Q: The target is a DUF1364 domain-containing protein from Rhodobacterales: MEAYRPHMNVKMRSEKVTDHAKGQPCTIRIASFVPGRQCSGQDTTVFTHFGGPTKGTSTKVSDFDGGFGCAVCHSIIDGPDKKAREYLFERYPAAVENRMRLSVSETLSILFRDGIITVDGAEIVGKL

The starting minibinder is: MDEIEKKIAEEVKESMDKFAEWMKEMIEYLKKSKNPISKEIIESLKDSYEEYIKLGKEILEEEKQ

Here is the predicted structure of the unmutated complex.
Amino acid sequence: MEAYRPHMNVKMRSEKVTDHAKGQPCTIRIASFVPGRQCSGQDTTVFTHFGGPTKGTSTKVSDFDGGFGCAVCHSIIDGPDKKAREYLFERYPAAVENRMRLSVSETLSILFRDGIITVDGAEIVGKL
Amino acid sequence: MDEIEKKIAEEVKESMDKFAEWMKEMIEYLKKSKNPISKEIIESLKDSYEEYIKLGKEILEEEKQ
Repeated sequence: MEAYRPHMNVKMRSEKVTDHAKGQPCTIRIASFVPGRQCSGQDTTVFTHFGGPTKGTSTKVSDFDGGFGCAVCHSIIDGPDKKAREYLFERYPAAVENRMRLSVSETLSILFRDGIITVDGAEIVGKL
Repeated sequence: MDEIEKKIAEEVKESMDKFAEWMKEMIEYLKKSKNPISKEIIESLKDSYEEYIKLGKEILEEEKQ
């Protein structure tokens, strides 16, 4: 079992960020690593949290540690498709972690470009 | 090397430049802000990039097998 570790030192929670996933391209794109699966359409995209050291604790998960996932990728990473998830993490754990990091970067670039996150006006949920 | 491993390697090679481009753009935007949080975000983005490159190189080395 690999461990994805969040790399953001600042926590952020925003409905504006998670709501922006609607209609966006899938930035996770791991579905094709599972035989017989592929990304679904952009109309299925939701914000997907990747988890990290604080997943499953009382500490809230930061929206910096996630990405825009189509229904298939979301189902694998943060949803009910345990078979595909176990397959990927057993067979391609380094590739999955690498794609998660790429997804975080691509997702943040979209959020900045679209003005969803701005530092001067952005609300950053407090440091815990 | 199977077809999925080959696809993974090709995507890693192609994505390194894209990751760097996204990182550069975000850092340039953040540097213009006087908000002290921007420095912490920049540090986190740089750390994420370093880990991405490190892991990407490991993936590519395994494929040469």

A: All structures, and the effect of every mutation, are inferred from computational predictions rather than measured.

Q: What does M26→L do in the binder's first helix?

A: It is predicted to be neutral. Leucine lies against the same target residues as methionine, L108, S109 and F112, so either hydrophobic side chain seems to suit this patch. The starting sequence remains the working design.

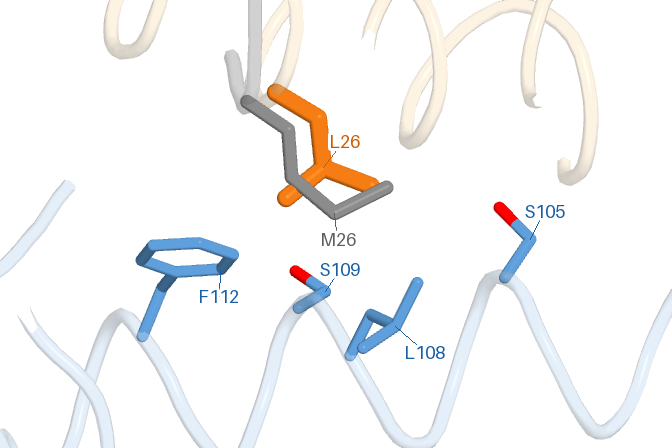
M26→L, with the old side chain in gray, the new one in orange, and target L108, S109 and F112 in blue. In every panel, a dashed line is a polar contact in that particular model; the text follows the consensus of the predictions, so the two can differ.

Q: What about I8→F, earlier in that helix?

A: Predicted affinity rises, and F8 joins the working design. Phenylalanine keeps isoleucine's contacts with target F33, Y92 and A95 and also reaches I30. The larger ring probably fills this hydrophobic, partly aromatic pocket more completely.

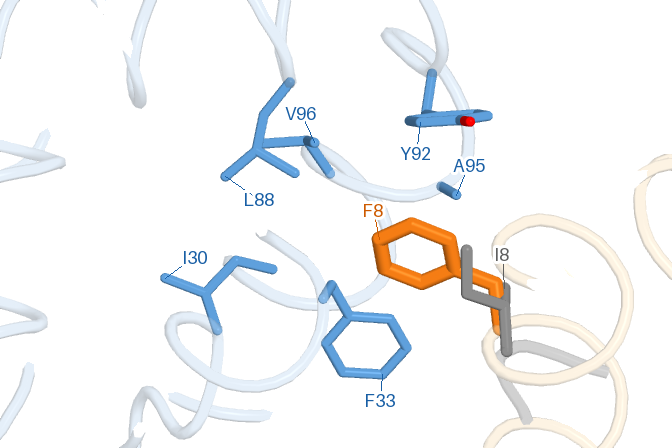
I8→F among target I30, F33, Y92 and A95.

Q: How does E25→S + E51→G fare, with one mutation in each helix?

A: It comes out behind in the prediction and is dropped. Neither residue at binder position 25 makes a steady target contact. E51 rests against target R101, which glycine hardly reaches. Losing that contact, or loosening the helix, may outweigh removing a negative charge near target E97.

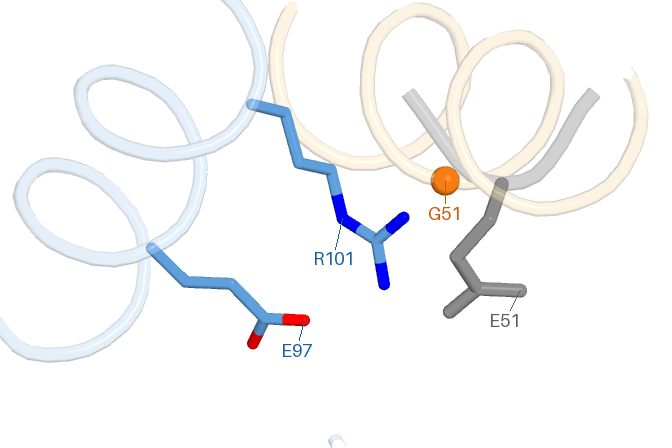
E51→G beside target E97 and R101.

Q: And I41→L, in the second helix?

A: It is predicted to be tolerated, without a gain, so I41 stays. Leucine keeps the contact with target V10 and adds F64, but an extra contact need not make a better design.

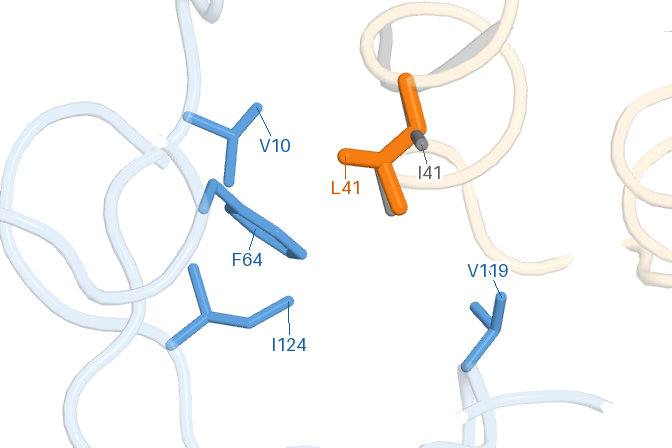
I41→L near target V10 and F64.

Q: What happens with E11→A in the first helix?

A: Predicted affinity falls sharply, so E11 is kept. Glutamate lies against target F33 and forms a salt bridge with R99. The variant cannot be placed reliably on the target, plausibly because alanine has neither the reach nor the charge for those interactions.

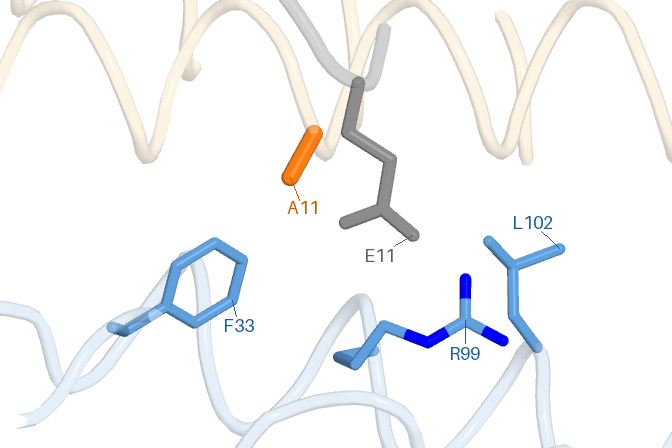
E11→A with target F33, R99 and L102.

Q: What about K7→R + I37→E, one in each helix?

A: The pair is predicted to be severely damaging and is discarded. Binder K7 hydrogen-bonds to target S32 and touches F33, while binder I37 meets target V10. Arginine may alter the hydrogen-bond geometry, and glutamate puts charge where a hydrophobic contact was. With no dependable model of the complex, and both changed together, neither can be singled out.

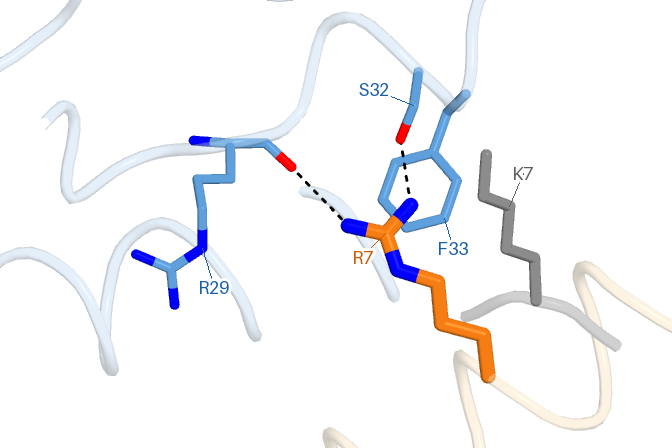
K7→R near target R29, S32 and F33.

Q: How does L30→I do, late in the first helix?

A: It is expected to reduce affinity greatly, so L30 stays. Leucine touches target F112, whereas the isoleucine variant has no convincing bound arrangement. Branching closer to the backbone may fit poorly, but the contacts do not explain so large an effect.

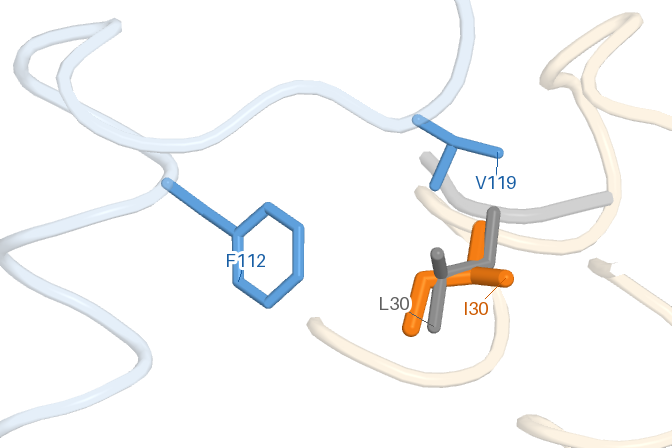
L30→I laid onto the working design's pose, beside target F112 and V119.

Q: What does F8→Q do in the first helix?

A: It is predicted to be strongly deleterious, and F8 is retained. The ring sits among target I30, F33, Y92 and A95; with glutamine, the binder's placement becomes uncertain. Since both isoleucine and phenylalanine are accommodated, this pocket appears to need a nonpolar occupant.

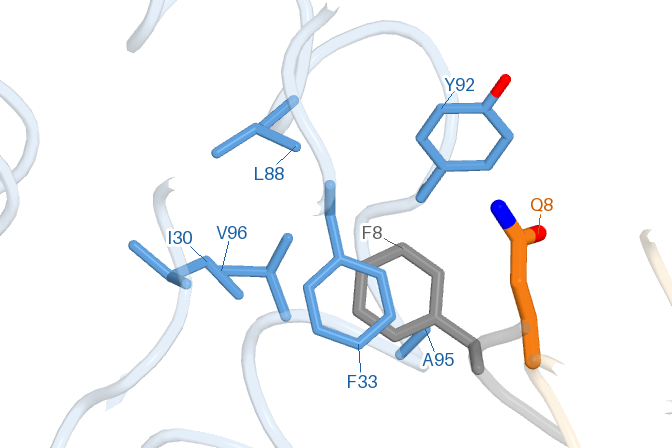
F8→Q laid onto the working design's pose, among target I30, F33, Y92 and A95.

Q: And I4→V + E25→S, both in the first helix?

A: This design is predicted to be neutral and is not adopted. Valine preserves isoleucine's contacts with target F33 and Y92, and binder position 25 has no steady partner either way. Serine's tolerance here points toward E51→G as the likelier cause of the earlier paired loss.

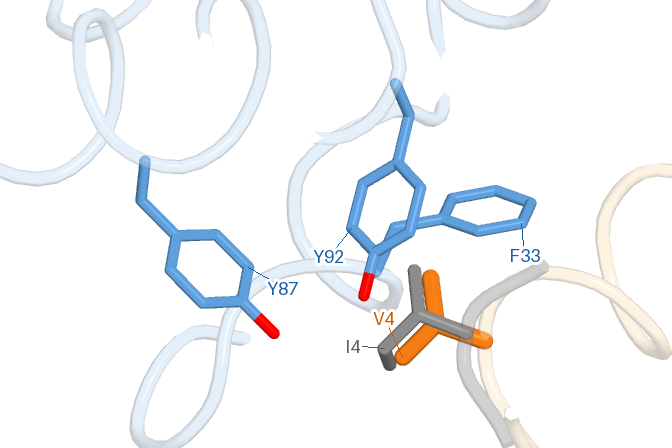
I4→V beside target F33, Y87 and Y92.

Q: What comes of S33→Y + Y52→H, in the connecting loop and second helix?

A: It comes out far behind in the prediction and is set aside. Binder S33 touches target V119 and hydrogen-bonds to D120, while binder Y52 lies across target N98, R101 and L102. The new contacts cannot be read reliably. Tyrosine might crowd the loop, histidine might cover less of the target helix, or both.

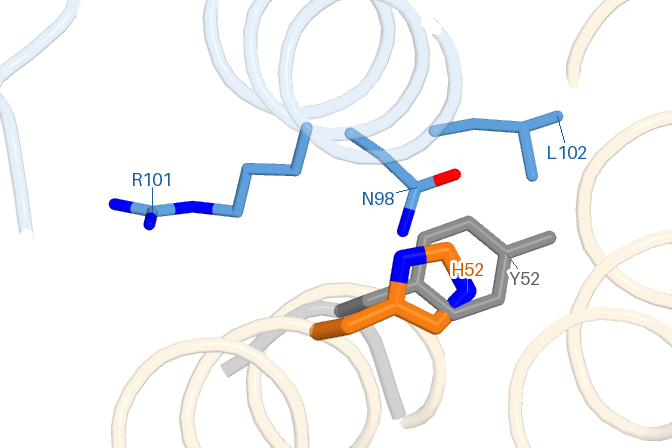
Y52→H with target N98, R101 and L102.

Q: How about F19→L + N35→D, in the first helix and the loop?

A: Predicted affinity falls, so neither is kept. Binder F19 spans target R101, L102 and S105, but leucine reaches only L102. Binder N35 rests on target V119, which aspartate merely grazes. Binder W22 and M26 also lose contact with target L102 and L108, respectively. Thinner packing probably explains the decline, though either mutation could be responsible.

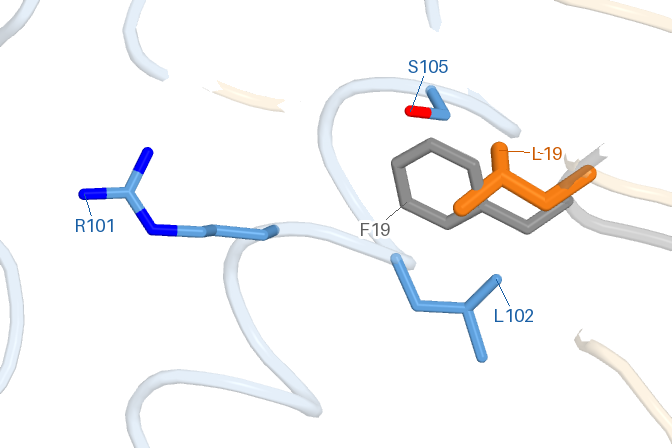
F19→L against target R101, L102 and S105.

Q: What does I59→E do, late in the second helix?

A: It is predicted to be highly damaging, so I59 remains. Isoleucine contacts target A95 and N98, and the variant has no well-defined binding position. A carboxylate is probably costly to shield from water against alanine's methyl group.

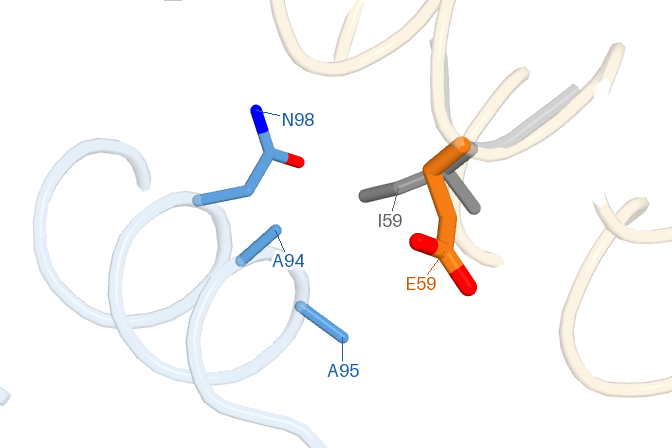
I59→E laid onto the working design's pose, near target A94, A95 and N98.

Q: And M26→S + S38→Y, one in each helix?

A: Predicted affinity drops steeply, and the pair is rejected. Binder M26 covers target L108, S109 and F112, while binder S38 only brushes target V119. No trustworthy complex emerges. Serine probably lacks the nonpolar bulk that methionine and leucine both supply, though crowding by the new tyrosine could also contribute.

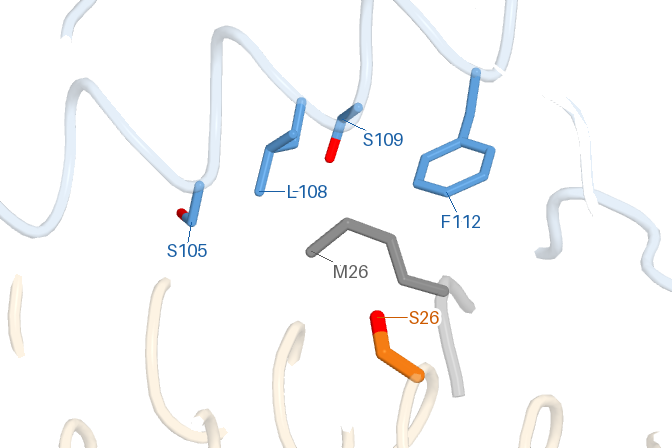
M26→S beside target L108, S109 and F112.

Q: What happens with L55→A in the second helix?

A: It is expected to reduce affinity substantially, so L55 stays. Leucine lies along target E97 and N98; with alanine, the prediction cannot settle on a placement. Even polar target residues offer surface to pack against, and alanine is probably too short to use it.

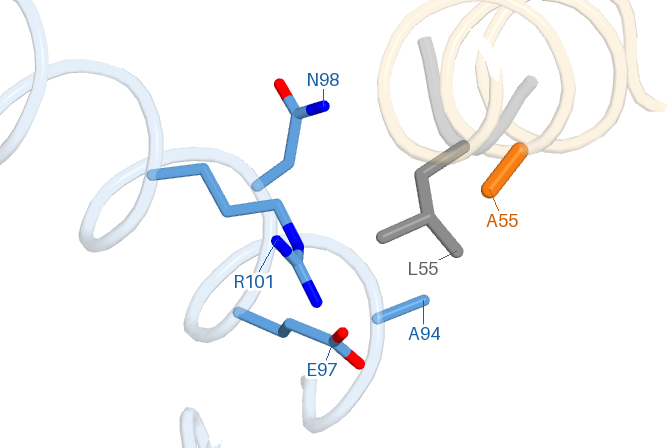
L55→A laid onto the working design's pose, near target E97 and N98.

Q: How does L45→E fare in the same helix?

A: It comes out far behind in the prediction, and L45 is kept. Leucine contacts target M8, while the variant's contacts are uncertain. A charged side chain is likely a poor partner for that hydrophobic methionine.

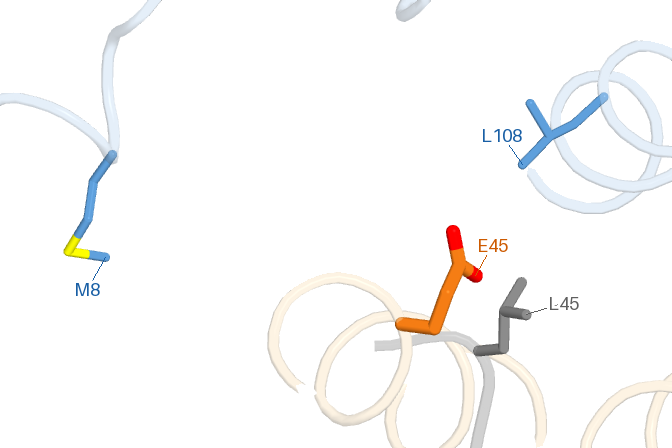
L45→E with target M8 and L108.

Q: What about Y52→Q + L55→R, a helical turn apart?

A: Together they are predicted to be strongly deleterious and are not carried forward. The original pair covers target E97, N98, R101 and L102. Arginine could in principle pair with target E97, but no reliable complex supports that. Losing aromatic and aliphatic packing is a plausible cause, with each mutation's share unknown.

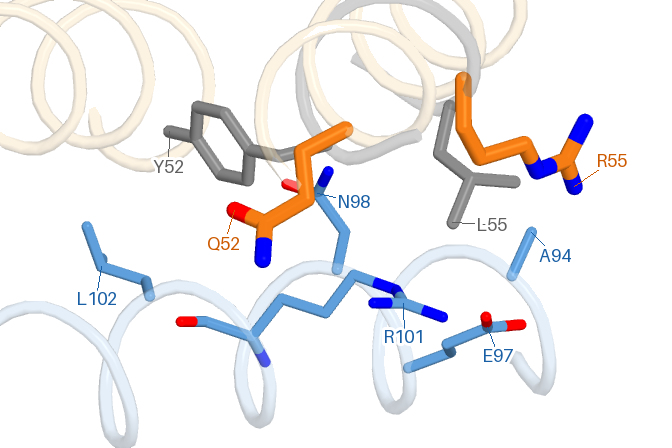
Y52→Q + L55→R laid onto the working design's pose, along target E97, N98, R101 and L102.

Q: What comes of S15→D + S48→N, one in each helix?

A: The pair is expected to enhance affinity, and both join F8 in the working design. Binder D15 keeps serine's contact with target L102 and adds a salt bridge to target R99. Binder S48 already hydrogen-bonds to target R101; asparagine does too, while also bonding to that arginine's backbone and resting against it. Both seem suited to this basic patch, so neither gets sole credit.

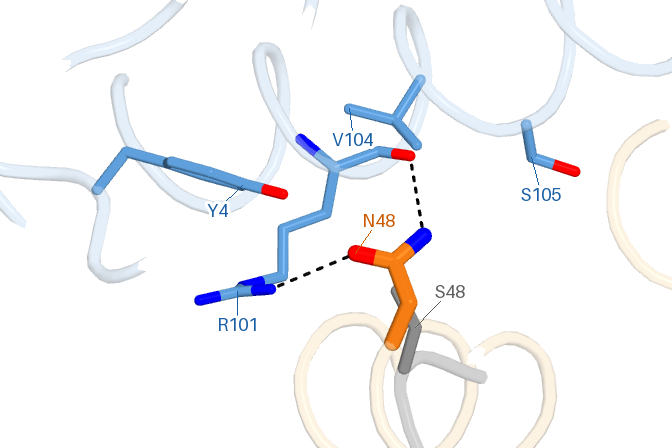
S48→N near target Y4, R101, V104 and S105.

Q: And Y29→F + E51→G, also one in each helix?

A: Predicted affinity falls, leaving the working design unchanged. Binder F29 keeps tyrosine's contact with target F112 but loses T118, and binder G51 only skims target N98 and R101, where glutamate leaned on R101. Both designs containing E51→G fare worse, which casts suspicion on glycine, although it is never tested alone.

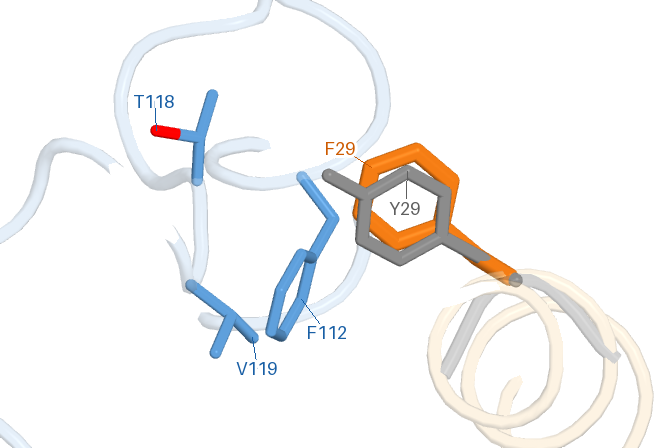
Y29→F beside target F112, T118 and V119.

Q: Which design is best overall?

A: The one carrying I8→F + S15→D + S48→N comes out far ahead of the start in the prediction, with a confidently modelled interface: MDEIEKKFAEEVKEDMDKFAEWMKEMIEYLKKSKNPISKEIIESLKDNYEEYIKLGKEILEEEKQ

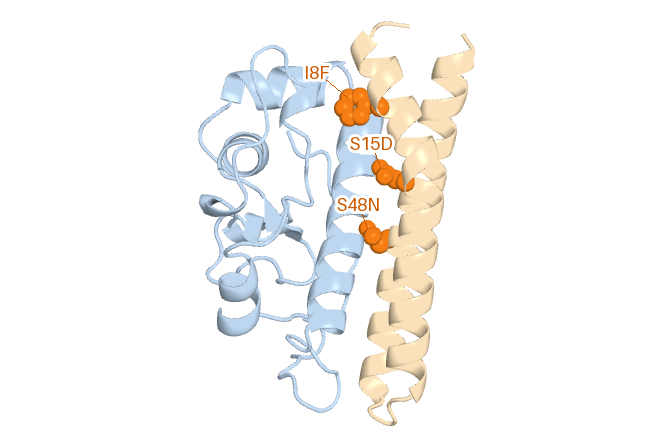
The final complex, with the target pale blue, the binder pale orange and the mutated side chains as orange spheres.

Q: What does this target want from a binder?

A: The predictions favor hydrophobic packing along both binder helices. Phenylalanine is the best residue tried at position 8, facing target I30, F33, Y92 and A95. Methionine or leucine at 26 and leucine at 30 suit the patch around target F112. In the second helix, L45, L55 and I59 are worth keeping as sizeable nonpolar residues. Binder aromatics F19 and Y52 also appear useful, though that evidence comes from paired mutations.

Around this packing, the predictions favor polar partners for the target's arginines: acidic E11 and probably D15 for target R99, and probably hydrogen-bonding N48 for target R101. They disfavor glutamine at 8, glutamate at 45 or 59, alanine at 11 or 55, isoleucine at 30 and, less certainly, glycine at 51.